# Mutations in a minibinder against a sterol carrier protein

The target was a sterol carrier protein from Pseudomonadota.

Target sequence: MDLSIRVAFSAIDKLTVRAMTPEMFFDYLAVHINGEKAGNAKSVFNIDLGSDGGKYKLELENGVLNHTANAEAKDADTTIALNRATLNKIILKEETLKQAVDKGDAKITGNADKLNEMLGYMDKFEFWFDIVTP

Starting binder sequence: DNYLVSYDELKAMALNIVEILRKLAKKEAPEISPKTIDKAIDLLEREVLKRFAEIKKQGKTKYKSYSAMNIVLEIVQELKNQ

Co-folded model of the target and the binder:
Amino acid sequence: MDLSIRVAFSAIDKLTVRAMTPEMFFDYLAVHINGEKAGNAKSVFNIDLGSDGGKYKLELENGVLNHTANAEAKDADTTIALNRATLNKIILKEETLKQAVDKGDAKITGNADKLNEMLGYMDKFEFWFDIVTP
Amino acid sequence: DNYLVSYDELKAMALNIVEILRKLAKKEAPEISPKTIDKAIDLLEREVLKRFAEIKKQGKTKYKSYSAMNIVLEIVQELKNQ
Repeated sequence: MDLSIRVAFSAIDKLTVRAMTPEMFFDYLAVHINGEKAGNAKSVFNIDLGSDGGKYKLELENGVLNHTANAEAKDADTTIALNRATLNKIILKEETLKQAVDKGDAKITGNADKLNEMLGYMDKFEFWFDIVTP
Repeated sequence: DNYLVSYDELKAMALNIVEILRKLAKKEAPEISPKTIDKAIDLLEREVLKRFAEIKKQGKTKYKSYSAMNIVLEIVQELKNQ
């Protein structure tokens, strides 16, 4: 691939990520959960994107990750707080969630092991077959 | 919530996203020549069409609407990393 075309795709990647909604990103995560690895794992996460980004509840159960916008669980296993710009950097693979936490750009409270377990159930982009049919 | 669309609707949505990205890249990345942007977007479009041909073989009749953006993002990131 031509180097100039690779530079173009770096710009296109940033524009694509900027255009996504948080709900699209959470659906992207859900598509990549490996149901066999997740098994019977059950966990609840709160995602706080700040005043401009909204609050989201993520629920892992029965090998499926579901999200609910404008929701917060009182007894979530883990809460992750970060702004949209930081989320975008992580999606772009410009930094990891751990790097963002170390810099103070993200905050994790509660059970970080549950979050790490959920992230460990993800496959690299192989499972388009989990799209729902009525 | 995600709403359900047909295969043809999902494909049309993904191709529309590709054309939006063509226009947006020309506007937002003036350092990159329009000819180079067109070459990259033409490649993206071809990979999107190829991916949808694979999806069609699976026989599903309904798809989540968010899948259009997610398919485009995945392909963009694959091409970025080649």

All structures and outcomes below were predicted computationally, and none was tested by experiment.

Mutant 1. Mutating binder Thr36 to Lys and Lys64 to Tyr was predicted to weaken binding relative to the starting design. Lys36 kept the contact with target Ser4 but lost Ile5, and the uncharged Tyr64 gave up a salt bridge to target Asp27. Binder Tyr66 also traded target Glu23 and Met24 for Val31. Either mutation could have been responsible, and neither was kept.

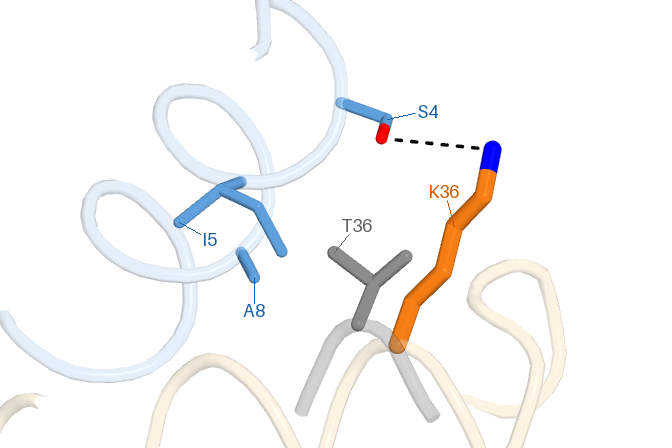
Binder Thr36 to Lys, with the old side chain in gray, the new one in orange, and target Ser4, Ile5 and Ala8 in blue. Dashes in these pictures mark polar contacts in a single prediction; only those that persist from model to model count as bonds in the text.

Mutant 2. With binder Ala40 to Ile and Gln77 to Phe, the modelled interaction became much weaker. Ile40 reached beyond target Phe9 to Ile5, Ala8 and Ile12, although binder Leu44 lost its contact with that phenylalanine. Phe77 rested against target Leu92 but could not make the glutamine's hydrogen bonds to target Asp13 and the Ile91 backbone. That polar loss may have outweighed the added packing, and both mutations were dropped.

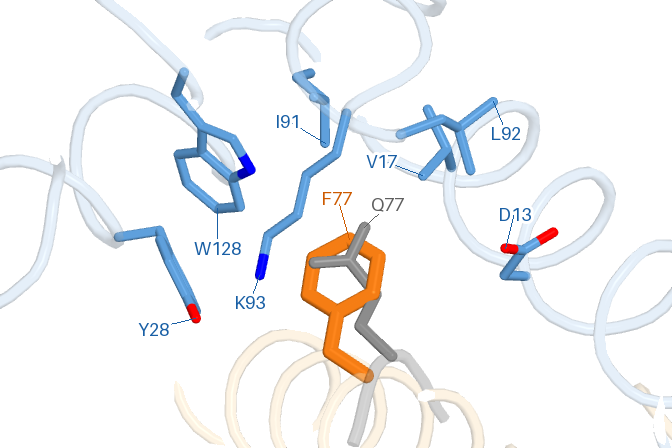
Binder Gln77 to Phe, with target Asp13, Ile91 and Leu92.

Mutant 3. Binder Ala29 to Ser was inferior to the starting design by the score. Both versions of this loop residue only grazed target Ala11, so the local contacts did not explain the result. Farther away, binder Gln77 lost its hydrogen bond to the target Ile91 backbone. Alanine stayed.

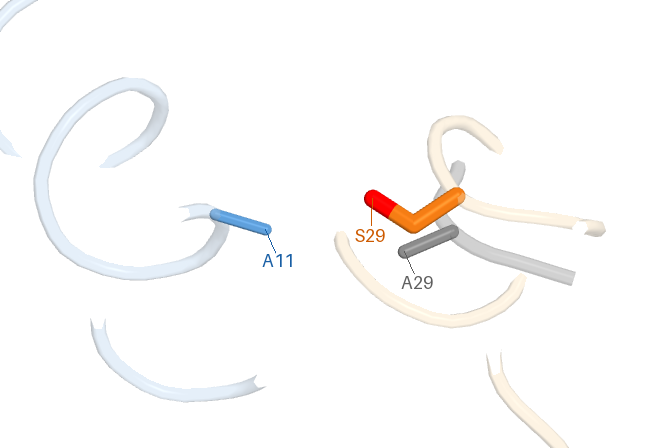
Binder Ala29 to Ser, beside target Ala11.

Mutant 4. Changing Ile41 to Trp in the binder's second helix was predicted to impair binding severely. Isoleucine had packed against target Ile12, whereas the mutant could not be placed reliably on the target. The indole ring was probably too bulky for this site and was rejected.

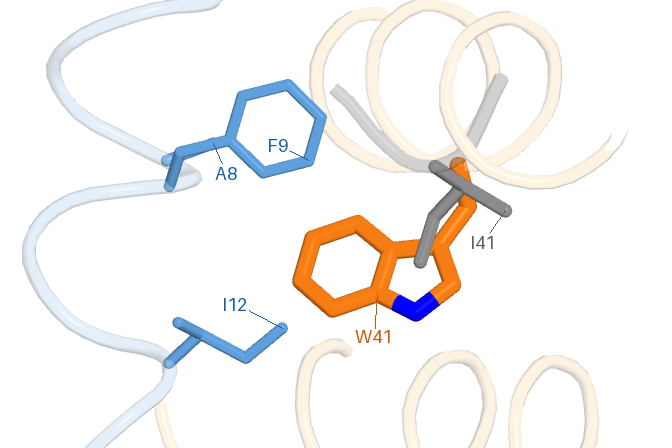
Binder Ile41 to Trp, with target Ala8, Phe9 and Ile12.

Mutant 5. Tyr66 to Asn and Asn81 to Phe, both in the binder's third helix, made the modelled interaction stronger. Tyr66 had lain against target Glu23, Met24 and Asp27. The smaller Asn66 still touched target Met24 and hydrogen-bonded to Asp27, which lost its salt bridge with binder Lys64. Phe81 packed against target Lys93, where asparagine had made no lasting contact. Either new contact could have helped, and the pair was carried forward as the best design so far.

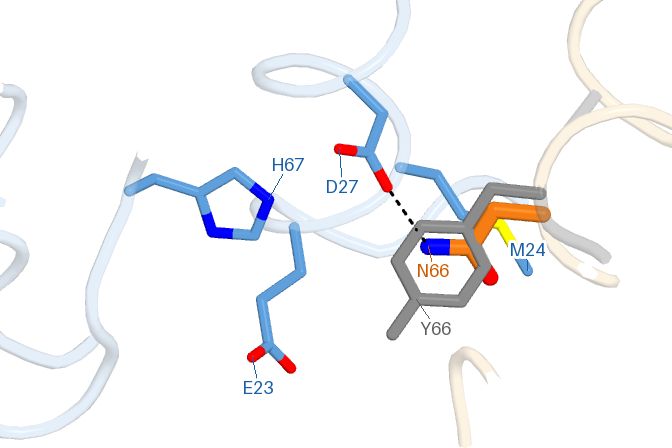
Binder Tyr66 to Asn, with target Glu23, Met24 and Asp27.

Mutant 6. The binder carrying Ala25 to Asn and Gln77 to Asn was expected to bind far more weakly than mutant 5. Ala25 had only brushed target Ile12 and Leu15, while Gln77 had linked target Asp13 and the Ile91 backbone. The shorter Asn77 may have been unable to reach both, but no dependable complex emerged to show this. Both mutations were discarded.

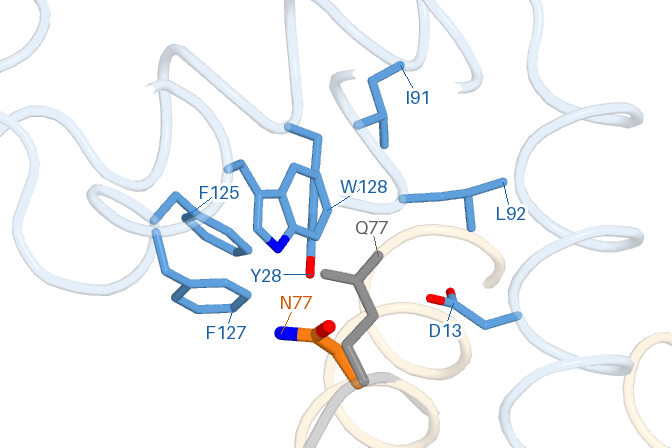
Binder Gln77 to Asn, with target Asp13, Tyr28 and Ile91.

Mutant 7. Binder Asn70 to Phe was predicted to strengthen binding. Asparagine had hydrogen-bonded to the target Met24 backbone and touched Tyr28. The ring gave up that bond but spread over target Met20, Met24, Asp27 and Tyr28, suggesting that this largely nonpolar patch favored broad packing. Binder Glu74 also gained hydrogen bonds to target Tyr28 and His32, while binder Leu44 left target Phe9. This became the best design so far.

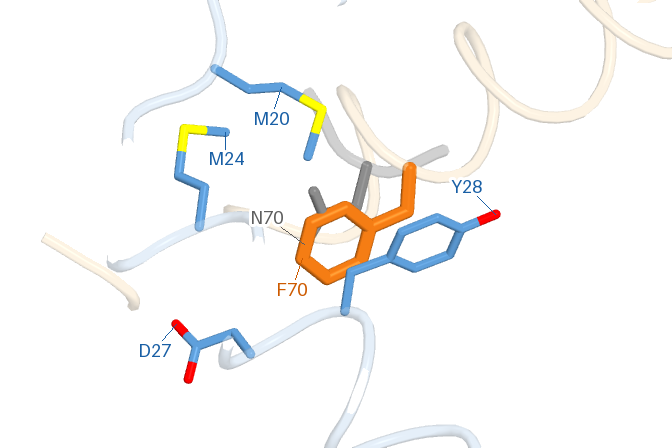
Binder Asn70 to Phe, with target Met20, Met24, Asp27 and Tyr28.

Mutant 8. Leu21 to Tyr, in the binder's first helix, was far inferior to mutant 7 by the score. Leucine had covered target Leu15 and Thr16; tyrosine exchanged target Leu15 for Ile12 and hydrogen-bonded to Thr16. Meanwhile, binder Asn66 lost target Met24 and Asp27, and binder Met69 lost target Met20. The larger ring may have unseated the third helix, and leucine was retained.

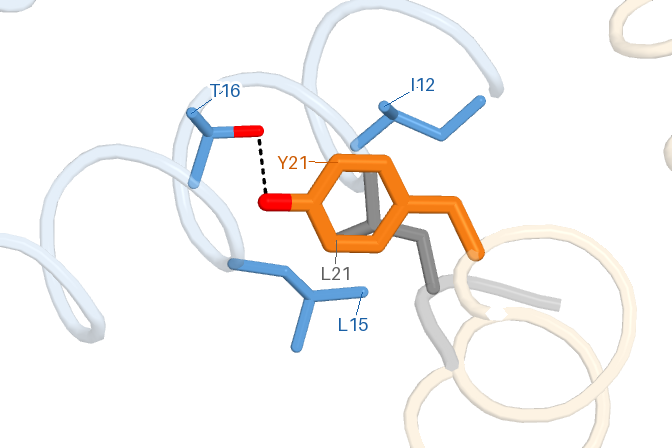
Binder Leu21 to Tyr, with target Ile12, Leu15 and Thr16.

Mutant 9. Binder Ala40 to Gly and Phe81 to Tyr together left the modelled interaction much weaker. Tyr81 kept target Lys93 and added a hydrogen bond to the Leu92 backbone. Gly40, however, hardly reached target Phe9, which also lost binder Leu43, and binder Met69 and Phe70 came off target Met20. Glycine may have loosened the helix and its packing, though its effect was not isolated. Neither mutation was kept.

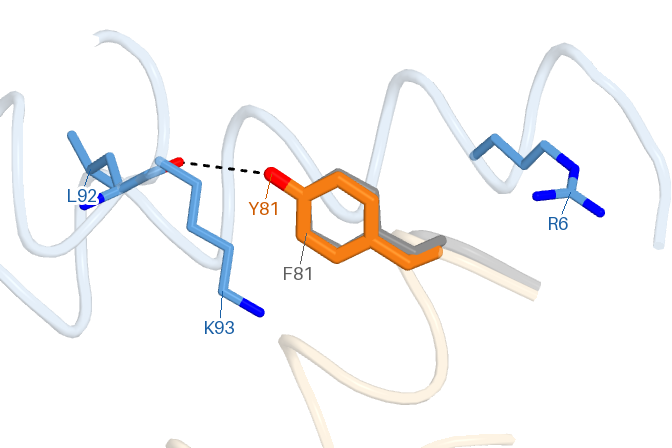
Binder Phe81 to Tyr, with target Arg6, Leu92 and Lys93.

Mutant 10. After binder Ile41 to Met, predicted binding was essentially unchanged. Methionine packed against target Ile12 as isoleucine had, so a flexible chain apparently fitted where tryptophan had not. New packing elsewhere, including binder Leu44 on target Phe9, may have offset the loss of binder Glu74's hydrogen bonds. Mutant 7 remained the best design so far.

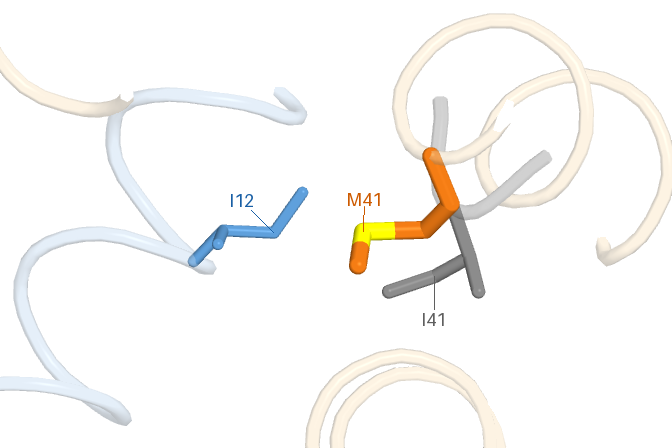
Binder Ile41 to Met, beside target Ile12.

Mutant 11. Mutating binder Phe70 to Leu was expected to give a weaker binder. Leucine held target Met24, Asp27 and Tyr28 but fell short of Met20, which also lost binder Met69. The bond from binder Glu74 to target His32 disappeared too. The ring's reach seemed to matter beyond hydrophobicity alone, and Phe70 stayed.

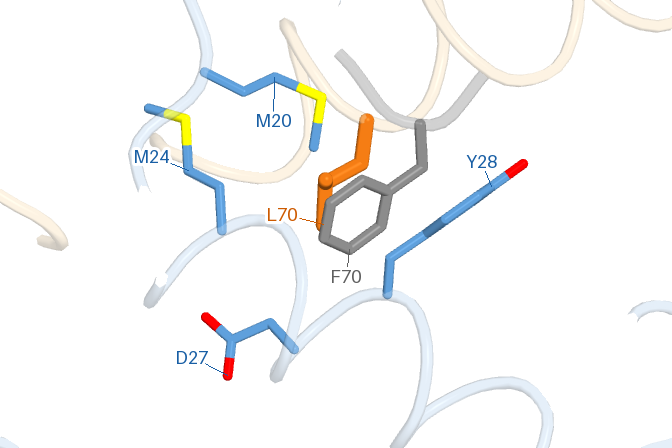
Binder Phe70 to Leu, with target Met20, Met24, Asp27 and Tyr28.

Mutant 12. Binder Thr36 to Tyr with Leu43 to Met came out about level with mutant 7 by the score. Tyr36 touched target Ser4 but no longer Ile5, and Met43 took over the leucine's packing on target Phe9. Binder Leu79 and Gln82 lost target Met1. These second-helix mutations appeared tolerable but were not adopted.

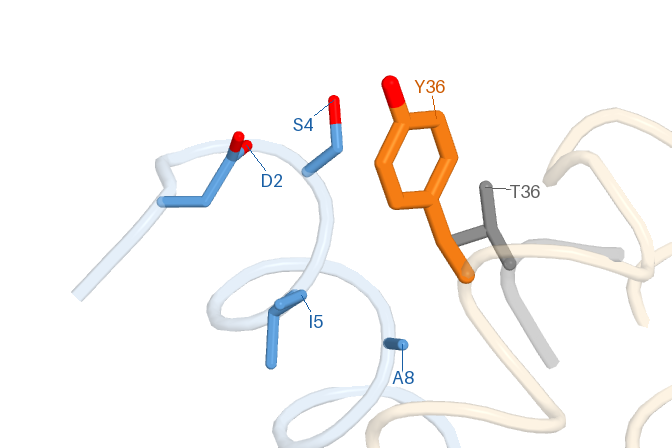
Binder Thr36 to Tyr, with target Ser4, Ile5 and Ala8.

Mutant 13. For binder Met69 to Leu and Lys80 to Phe, the prediction was greatly impaired binding. Leu69 preserved the contacts with target Met20 and Met24. Phe80 lay against target Arg6, Phe9 and Ser10, with a backbone hydrogen bond to Arg6, but lacked the lysine's salt bridge to target Asp13 and its bond to the Leu92 backbone. Losing the charge pair was the likelier cause, though it was not tested separately. Both mutations were dropped.

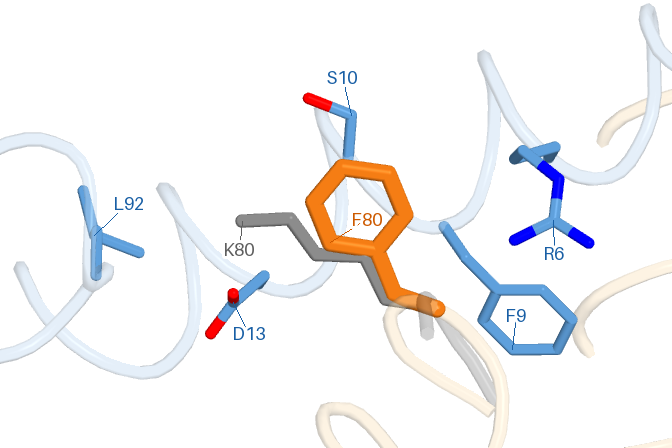
Binder Lys80 to Phe, with target Arg6, Phe9, Ser10, Asp13 and Leu92.

Mutant 14. Binder Ala40 to Glu and Phe70 to Ile were predicted to weaken binding sharply. No reliable binding arrangement was found, so the new contacts were unknown. A charge beside target Phe9, or a shorter side chain over target Met20, Met24 and Tyr28, could each have done harm. Neither was carried forward.

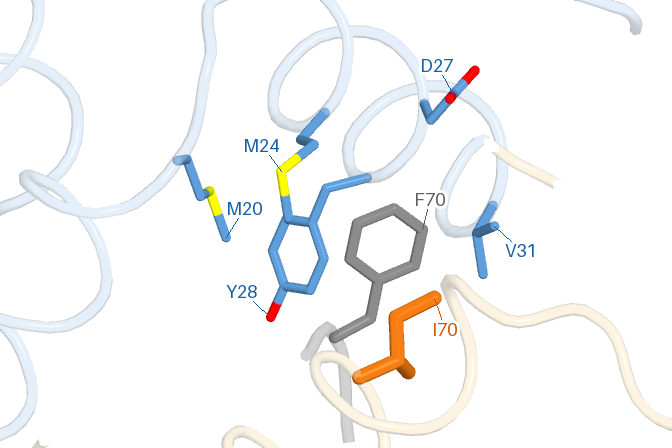
Binder Phe70 to Ile, with target Met20, Met24 and Tyr28.

Mutant 15. Binder Leu21 to Trp and Lys39 to Gln proved far inferior by the score. Leu21 had contacted target Leu15 and Thr16, and Lys39 target Ile5, but the mutant's position on the target was uncertain. Crowding at binder position 21 would have matched the tyrosine result, although Gln39 could have contributed. The pair was rejected.

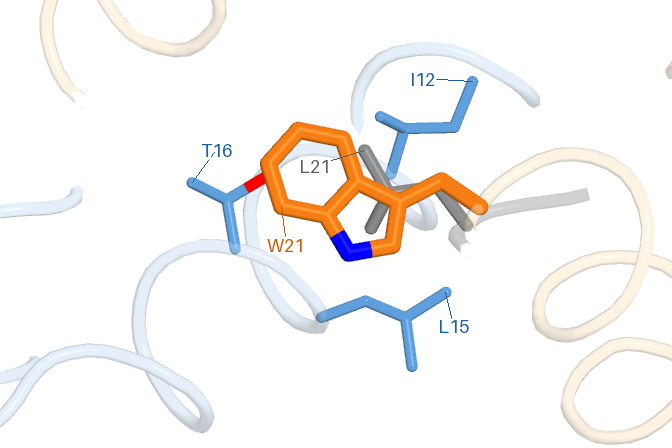
Binder Leu21 to Trp, with target Ile12, Leu15 and Thr16.

Mutant 16. With binder Leu73 to Phe and Leu79 to Lys, the modelled interaction grew stronger than in mutant 7. Phe73 retained target Thr16, Met20 and Tyr28 and added Val17 and Ile91, while Lys79 touched target Met1 and Phe9 as leucine had. Binder Glu28 gained a salt bridge to target Arg18, and binder Glu74 lost one to target Lys124. Fuller nonpolar packing by Phe73 was a plausible but unisolated explanation. Both mutations entered the best design so far.

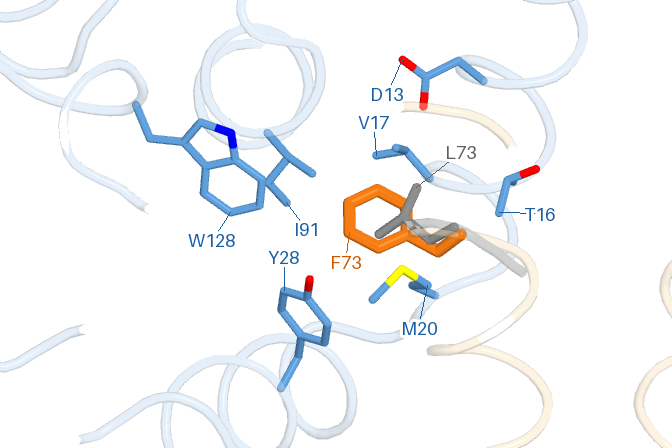
Binder Leu73 to Phe, with target Thr16, Val17, Met20, Tyr28 and Ile91.

Mutant 17. Binder Gln77 to Tyr was expected to yield a much weaker binder than mutant 16. Tyrosine packed against target Phe127 and lost the hydrogen bonds to target Asp13 and the Ile91 backbone. This single mutation supported the inference from mutants 2 and 6 that the site suited glutamine's length and amide group. Gln77 stayed.

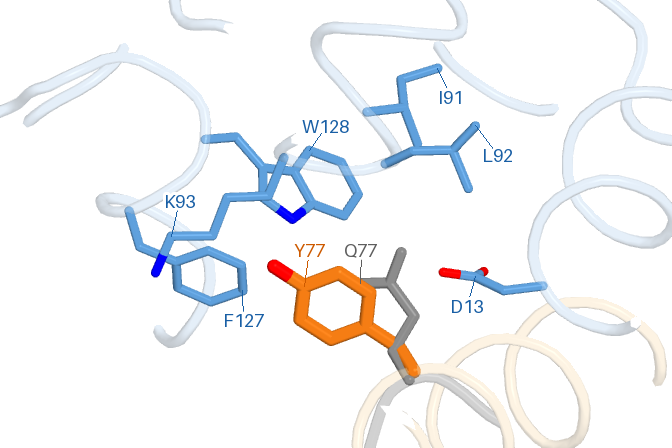
Binder Gln77 to Tyr, with target Asp13, Ile91 and Phe127.

The best design overall was mutant 16, which was predicted to bind far more strongly than the starting design. It carried Tyr66 to Asn, Asn70 to Phe, Leu73 to Phe, Leu79 to Lys and Asn81 to Phe.

Final binder sequence: DNYLVSYDELKAMALNIVEILRKLAKKEAPEISPKTIDKAIDLLEREVLKRFAEIKKQGKTKYKSNSAMFIVFEIVQEKKFQ

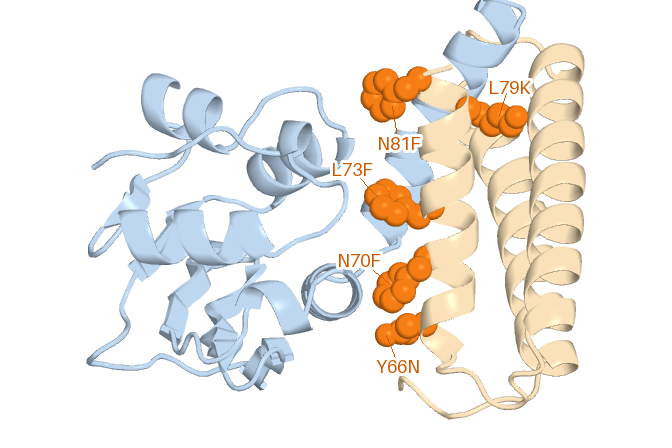
The final complex, with the target in pale blue, the binder in pale orange, and side chains that differ from the start as orange spheres.

The predictions favored a binder whose third helix combined aromatic packing with specific polar contacts. Phenylalanines at binder positions 70 and 73 covered the target patch formed by Val17, Met20, Met24, Tyr28 and Ile91, while binder Gln77 and Lys80 gave target Asp13 a hydrogen bond and a salt bridge. Binder Asn66 and Glu74 added hydrogen bonds around that patch, and binder Phe81 met target Lys93. Of the retained mutations, only Phe70 showed a benefit in isolation.

On the other two helices, the predictions favored modest nonpolar side chains: binder Leu21 against target Leu15, binder Ala40 against target Phe9, and isoleucine or methionine at binder position 41 against target Ile12. They argued against large aromatics at binder positions 21 and 41, a smaller side chain in place of Phe70, and replacing Gln77. On the less direct evidence of paired mutations, they also disfavored changing binder Ala40 or removing the charge of Lys80.